# A minibinder against PTS fructose transporter subunit IIB

The target is subunit IIB of a PTS fructose transporter from Bacillota, or possibly one domain of it.

Target sequence: MKKAKNDLKVVAITSCSVGIAHTYMNATAMENIAKKYDFSIHVEKQGQLGPEDAISSQEFAEADVIILCCGVAPLEPERFECYPDKIVEVEFDGMLKKPQMMEEKLKEKGVLID

Starting binder, 78 residues: SNSIRAIRIIIQIIFDIISIIEADKEFKEFVKEFIKKGGHKGDEDEEEFEEFLKIFPETFPKLFKKLQKHLKELREAL

Co-folded model of the target and the binder:
Amino acid sequence: MKKAKNDLKVVAITSCSVGIAHTYMNATAMENIAKKYDFSIHVEKQGQLGPEDAISSQEFAEADVIILCCGVAPLEPERFECYPDKIVEVEFDGMLKKPQMMEEKLKEKGVLID
Amino acid sequence: SNSIRAIRIIIQIIFDIISIIEADKEFKEFVKEFIKKGGHKGDEDEEEFEEFLKIFPETFPKLFKKLQKHLKELREAL
Repeated sequence: MKKAKNDLKVVAITSCSVGIAHTYMNATAMENIAKKYDFSIHVEKQGQLGPEDAISSQEFAEADVIILCCGVAPLEPERFECYPDKIVEVEFDGMLKKPQMMEEKLKEKGVLID
Repeated sequence: SNSIRAIRIIIQIIFDIISIIEADKEFKEFVKEFIKKGGHKGDEDEEEFEEFLKIFPETFPKLFKKLQKHLKELREAL
């Protein structure tokens, strides 16, 4: 049975210096994992023109997990750097090839029921 | 002004198009690599390919929807 802990709230940032396509692909991969384990996720995508679907400071505060899937340093890090215990880093280029690394890190955090 | 707004929207459209082109290139490169390995070199390679195939069909509609939104906004700005 693939489930997350009760009402798990995940937020994620994925960032790239050039085009935004890879961030959309990373977001889709993360959203598919959220569907697989039935948890909520909000993914902010950052590209050359700035953030899309921006995460508010309140959402970072309420989140159980903050995923950083970044090819470049994300904008406005003050929103999340005050919650270091929530942060899970996932390799920007690896998310498409091995999305299981996100699953493994979430299991290590104890937020998934497998 | 409408001129400045229209220019900003045009820039967004250019980046939308670039993003679609790059996603298509990444898809084609991944398929070529899978074929080069003979299609089924091992369970691990097949699993990676199947995950990739789930991602791309779901991503392209989102990229095209973004382009469509910006095209509509440009029409309204002109």

The site centres on a target helix that runs through Ile20 to Asn32. Around it lie the preceding loop, another loop carrying Gln48, Leu49 and Glu52, and a helical patch at Leu96 and Lys97. The binder meets this surface with two helices.

Each mutant is made from the incumbent, the best design so far, and compared with it. All structures and outcomes are computed predictions, with no experiment behind them.

## Along the target's central helix

The first mutant has leucine in place of Glu58, on binder helix 2, and its predicted binding is reduced. The glutamate rests against target Thr28 and hydrogen bonds to Asn32. Leucine cannot make that bond, but the mutant's pose is too uncertain to confirm this as the cause.

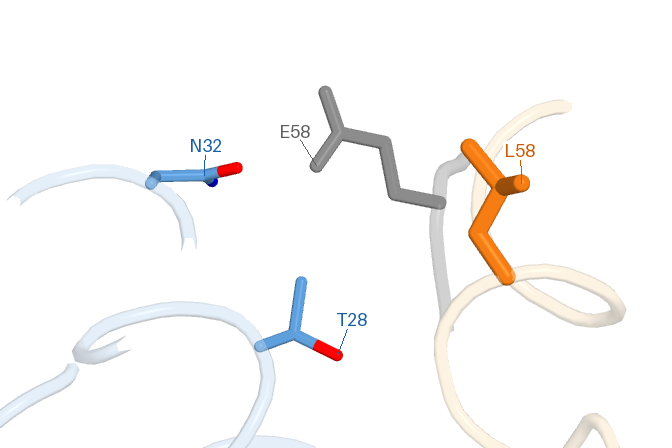
Leucine (orange) in place of binder Glu58 (gray), with target Thr28 and Asn32 (blue). Throughout, dashed lines are the polar contacts of just the one model drawn; some don't hold up in repeat predictions, and the text doesn't count them.

With isoleucine in place of Glu26, on helix 1, the binder is predicted to bind better. Glutamate touches only target Met25, while isoleucine reaches His22 as well, and a branched hydrocarbon plausibly suits the methionine better than a charge does. Nearby, binder Glu22 gains contact with target Gly19 and Ala21, including a hydrogen bond to the Ala21 backbone, though binder Lys66 leaves target Tyr24. This mutant becomes the incumbent.

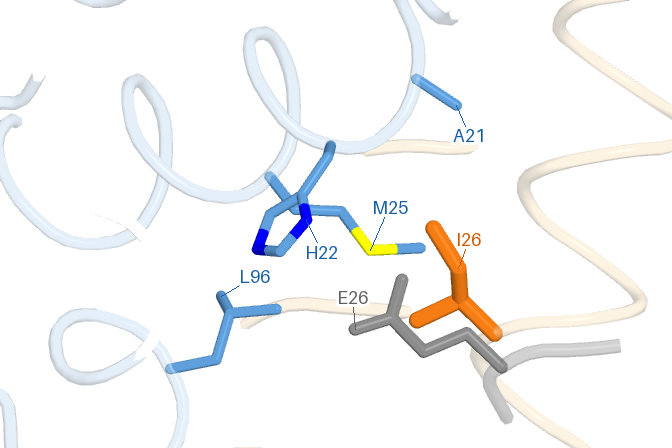
Isoleucine in place of binder Glu26, with target Ala21, His22, Met25 and Leu96.

## The edges of the site

Glutamine in place of Glu44, on binder helix 2, leaves predicted binding unchanged. A salt bridge to target Lys98 disappears, as does the contact of binder Glu48 with target Lys97, so these peripheral interactions appear dispensable. The edit is not kept.

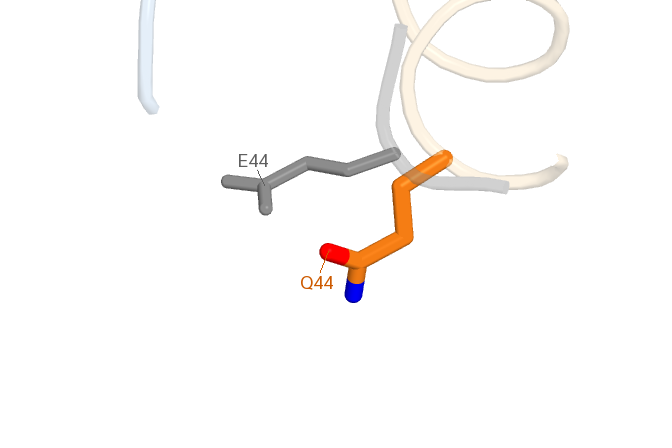
Glutamine in place of binder Glu44, with the old binder laid onto the new pose and no target residue near enough to draw.

A mutant with leucine in place of Ile11, on helix 1, scores level with the incumbent, which stays. Leucine lies more fully against target Leu49, which isoleucine only grazes, but the added nonpolar contact brings no evident benefit. Binder Glu48 again loses target Lys97.

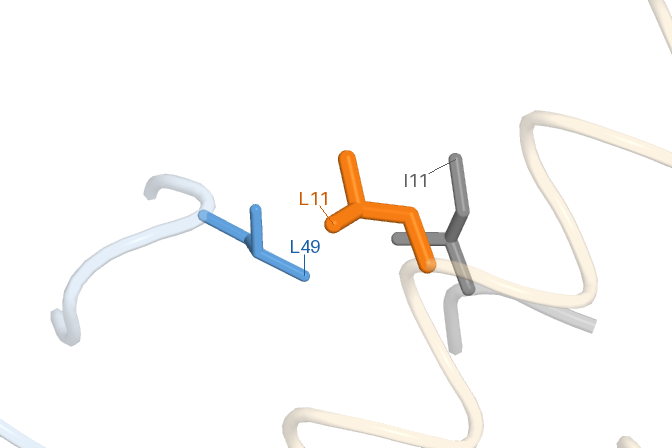
Leucine in place of binder Ile11, with target Leu49.

## Helix 1 opposite target Ala21, His22 and Met25

Tryptophan in place of binder Ile26 is expected to hurt binding. It still meets target His22 and Met25, but binder Glu22 loses its hold on target Gly19 and Ala21, backbone hydrogen bond included. The bulky ring may prop this part of helix 1 away from the target.

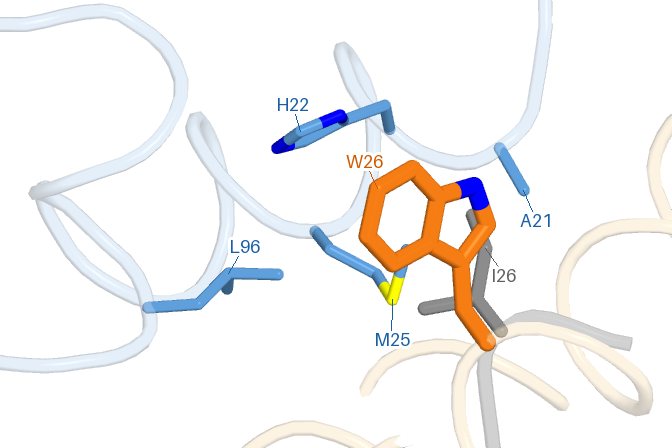
Tryptophan in place of binder Ile26, with target Ala21, His22, Met25 and Leu96.

With valine in place of Ala23, on helix 1, the mutant scores below the incumbent. Alanine brushes target Ala21 and Met25, whereas valine presses on Ala21. Binder Lys66 gains contact and a hydrogen bond with target Tyr24, but binder Glu22 loses target Gly19 and its bond to Ala21, and binder Ile26 loses target His22. There seems to be little room for extra bulk here.

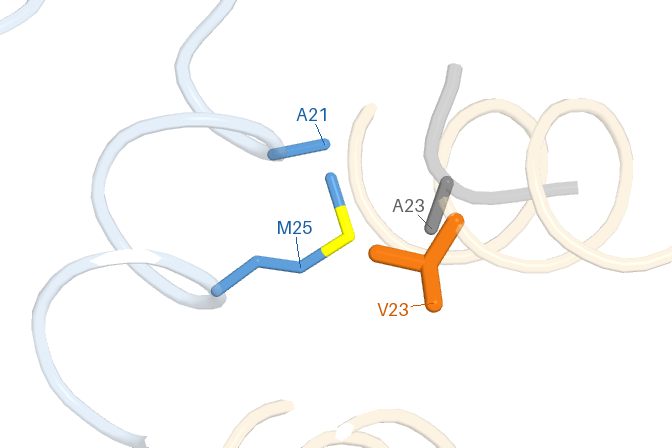
Valine in place of binder Ala23, with target Ala21 and Met25.

Proline in place of binder Ile26 greatly reduces predicted binding. Whereas isoleucine sits against target His22 and Met25, this mutant cannot be placed reliably. Proline lacks the backbone amide hydrogen that a helix uses, so it may distort helix 1.

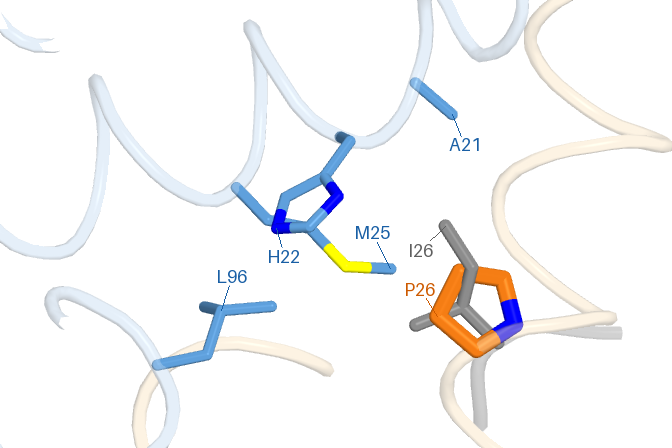
Proline in place of binder Ile26, with target Ala21, His22, Met25 and Leu96.

## Target Asn32 and the Gln48 to Glu52 loop

Predicted binding is improved by glutamine in place of binder Glu58. In the incumbent, the glutamate touches target Thr28 but no longer bonds to Asn32. Glutamine keeps the former contact and restores the bond, while binder Lys66 returns to target Tyr24. A neutral amide, able both to donate and to accept hydrogen bonds, may be the better partner for asparagine. The new incumbent carries Ile26 and Gln58.

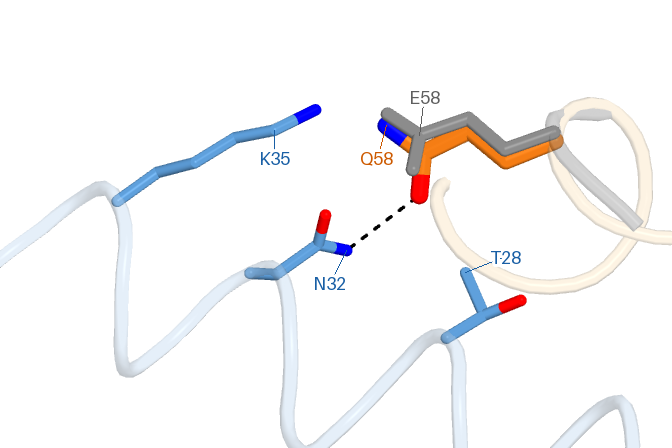
Glutamine in place of binder Glu58, with target Thr28, Asn32 and Lys35.

Tyrosine in place of Phe15, on helix 1, makes no real difference to predicted binding and is not kept. Either ring lies against target Gln48 and Leu49, so the hydroxyl seems tolerated. Binder Gln58 loses its bond to target Asn32, a caution against giving that one bond too much weight.

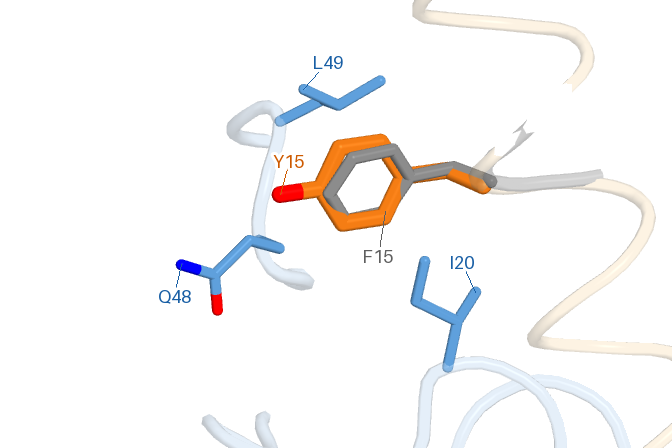
Tyrosine in place of binder Phe15, with target Ile20, Gln48 and Leu49.

The mutant with leucine in place of Gln58 is predicted to bind more weakly. Leucine keeps the contact with target Thr28 but offers Asn32 no hydrogen bond. It has now fallen short of both glutamate and glutamine, which suggests that this position prefers a polar tip.

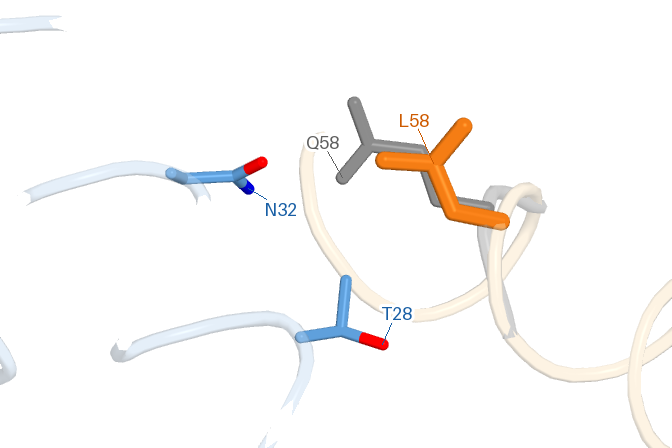
Leucine in place of binder Gln58, with target Thr28 and Asn32.

With arginine in place of Phe15, the binder scores far below the incumbent. Arginine retains target Leu49 and forms a salt bridge with Glu52, but gives up Gln48, and binder Lys62 comes off target Tyr24. The new charge pair apparently cannot replace a flat aromatic face against this loop.

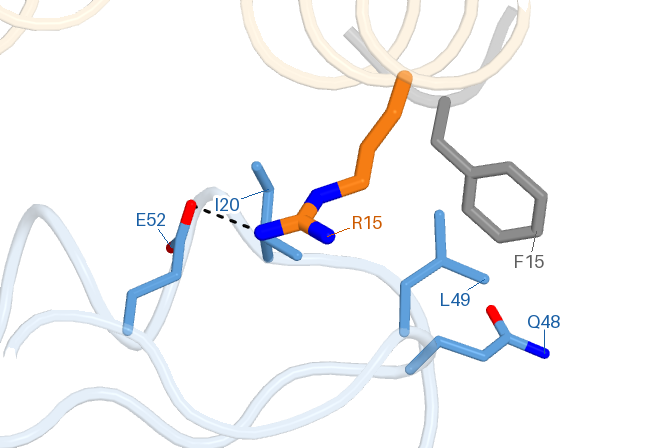
Arginine in place of binder Phe15, with target Ile20, Gln48, Leu49 and Glu52.

Glutamate in place of Lys66, on helix 2, is expected to hurt binding badly. Lysine lies along target Tyr24 and forms a salt bridge with Glu52. Glutamate only skims the tyrosine and probably repels Glu52. New contacts elsewhere, a hydrogen bond from binder Ser19 to the target Ile20 backbone and binder Leu63 against target Ala21, do not compensate.

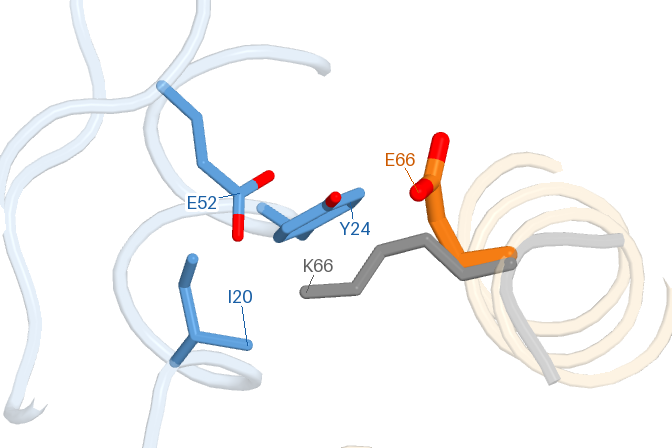
Glutamate in place of binder Lys66, with target Ile20, Tyr24 and Glu52.

## The start of the target's central helix

Asparagine in place of Glu22, on helix 1, reduces predicted binding. In the incumbent, the glutamate nestles against target Gly19 and Ala21 and hydrogen bonds to the backbone of Ile20 and Ala21. Asparagine keeps just a faint contact with Ala21. The first turn of a helix exposes amide groups that welcome a negative charge, and the shorter, neutral side chain probably serves them less well.

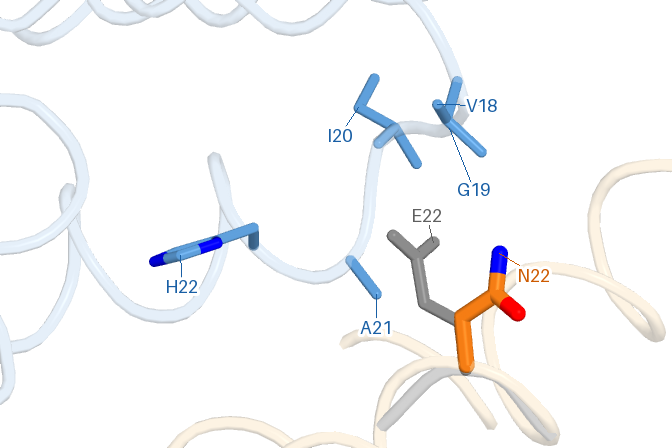
Asparagine in place of binder Glu22, with target Val18, Gly19, Ile20, Ala21 and His22.

A mutant with histidine in place of Ile26 is predicted to bind far more weakly. Its pose is unreliable, so what becomes of the contacts with target His22 and Met25 is unknown. Taken with glutamate, tryptophan and proline, the result suggests a need for a moderately sized, nonpolar residue that fits a helix.

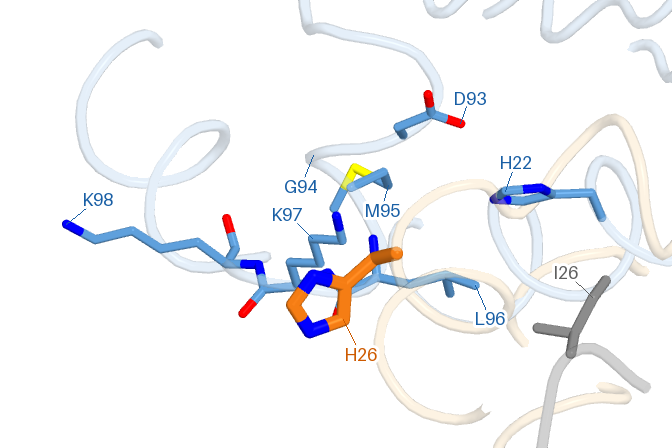
Histidine in place of binder Ile26, laid onto the earlier design's pose, with target His22 and Asp93 through Lys98.

## In and around the binding face

With asparagine in place of Pro57, on helix 2, the binder is predicted to bind more tightly. Neither residue makes lasting contact with the target, and binder Lys62 loses a hydrogen bond to target Thr28, so the contacts do not explain the gain. Removing proline may let the helix settle more favorably. Asn57 joins Ile26 and Gln58 in the incumbent.

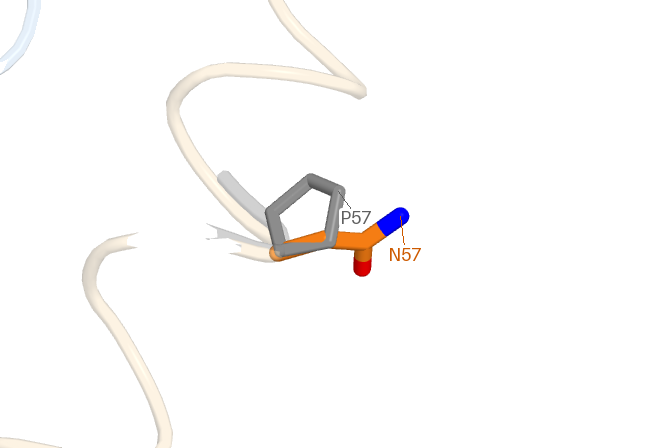
Asparagine in place of binder Pro57, with no target residue near enough to draw.

Predicted binding is unchanged with alanine in place of Ser19, on helix 1. Serine's hydrogen bond to the target Ile20 backbone gives way to light contact with Ile20 and Ala21. The hydroxyl thus appears optional, and the incumbent stays.

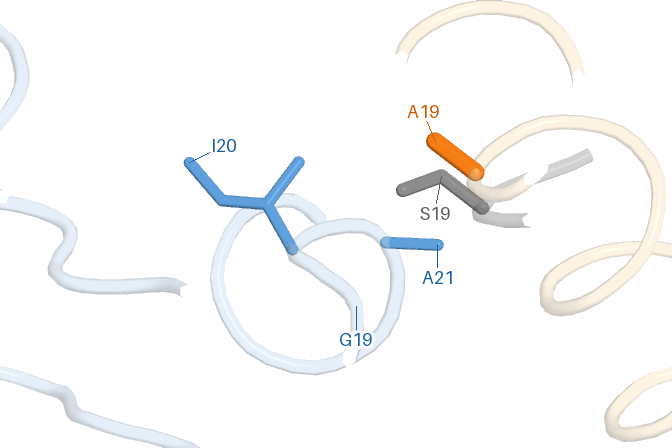
Alanine in place of binder Ser19, with target Gly19, Ile20 and Ala21.

## The whole interface

The best design has isoleucine in place of Glu26, asparagine in place of Pro57 and glutamine in place of Glu58. It is predicted to bind far better than the starting binder, and its interface is modelled with confidence.

Final sequence: SNSIRAIRIIIQIIFDIISIIEADKIFKEFVKEFIKKGGHKGDEDEEEFEEFLKIFNQTFPKLFKKLQKHLKELREAL

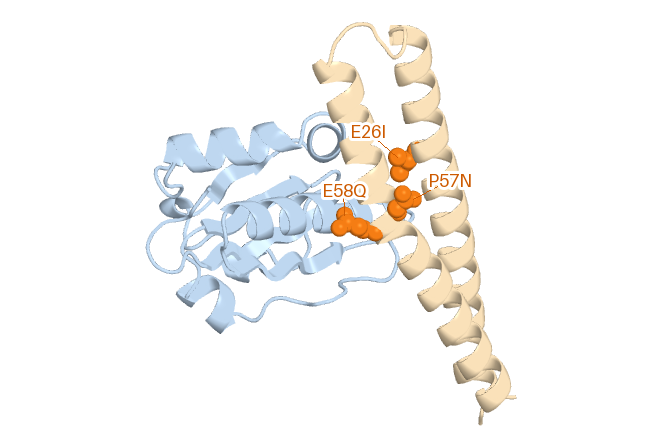
The final complex, with the target pale blue, the binder pale orange and the side chains that differ from the start as orange spheres.

In this model, binder Ile55, Phe56, Thr59, Lys62 and Leu63 cover the target's central helix around Tyr24, Met25 and Thr28, and binder Phe30 meets target Leu96 and Lys97. No mutant tests these positions.

On binder helix 1, the predictions favor an aromatic ring at 15 against target Gln48 and Leu49, glutamate at 22 for the exposed target backbone, a small residue at 23, and isoleucine at 26 against target His22 and Met25. On helix 2, they favor asparagine over proline at 57, a neutral amide at 58 facing target Asn32, and lysine at 66 beside target Tyr24 and Glu52. The conservative edits tried at 11, 19 and 44 matter little. The predictions argue against arginine at 15, a shorter neutral residue at 22, added bulk at 23, proline or bulky or polar residues at 26, leucine at 58 and a negative charge at 66.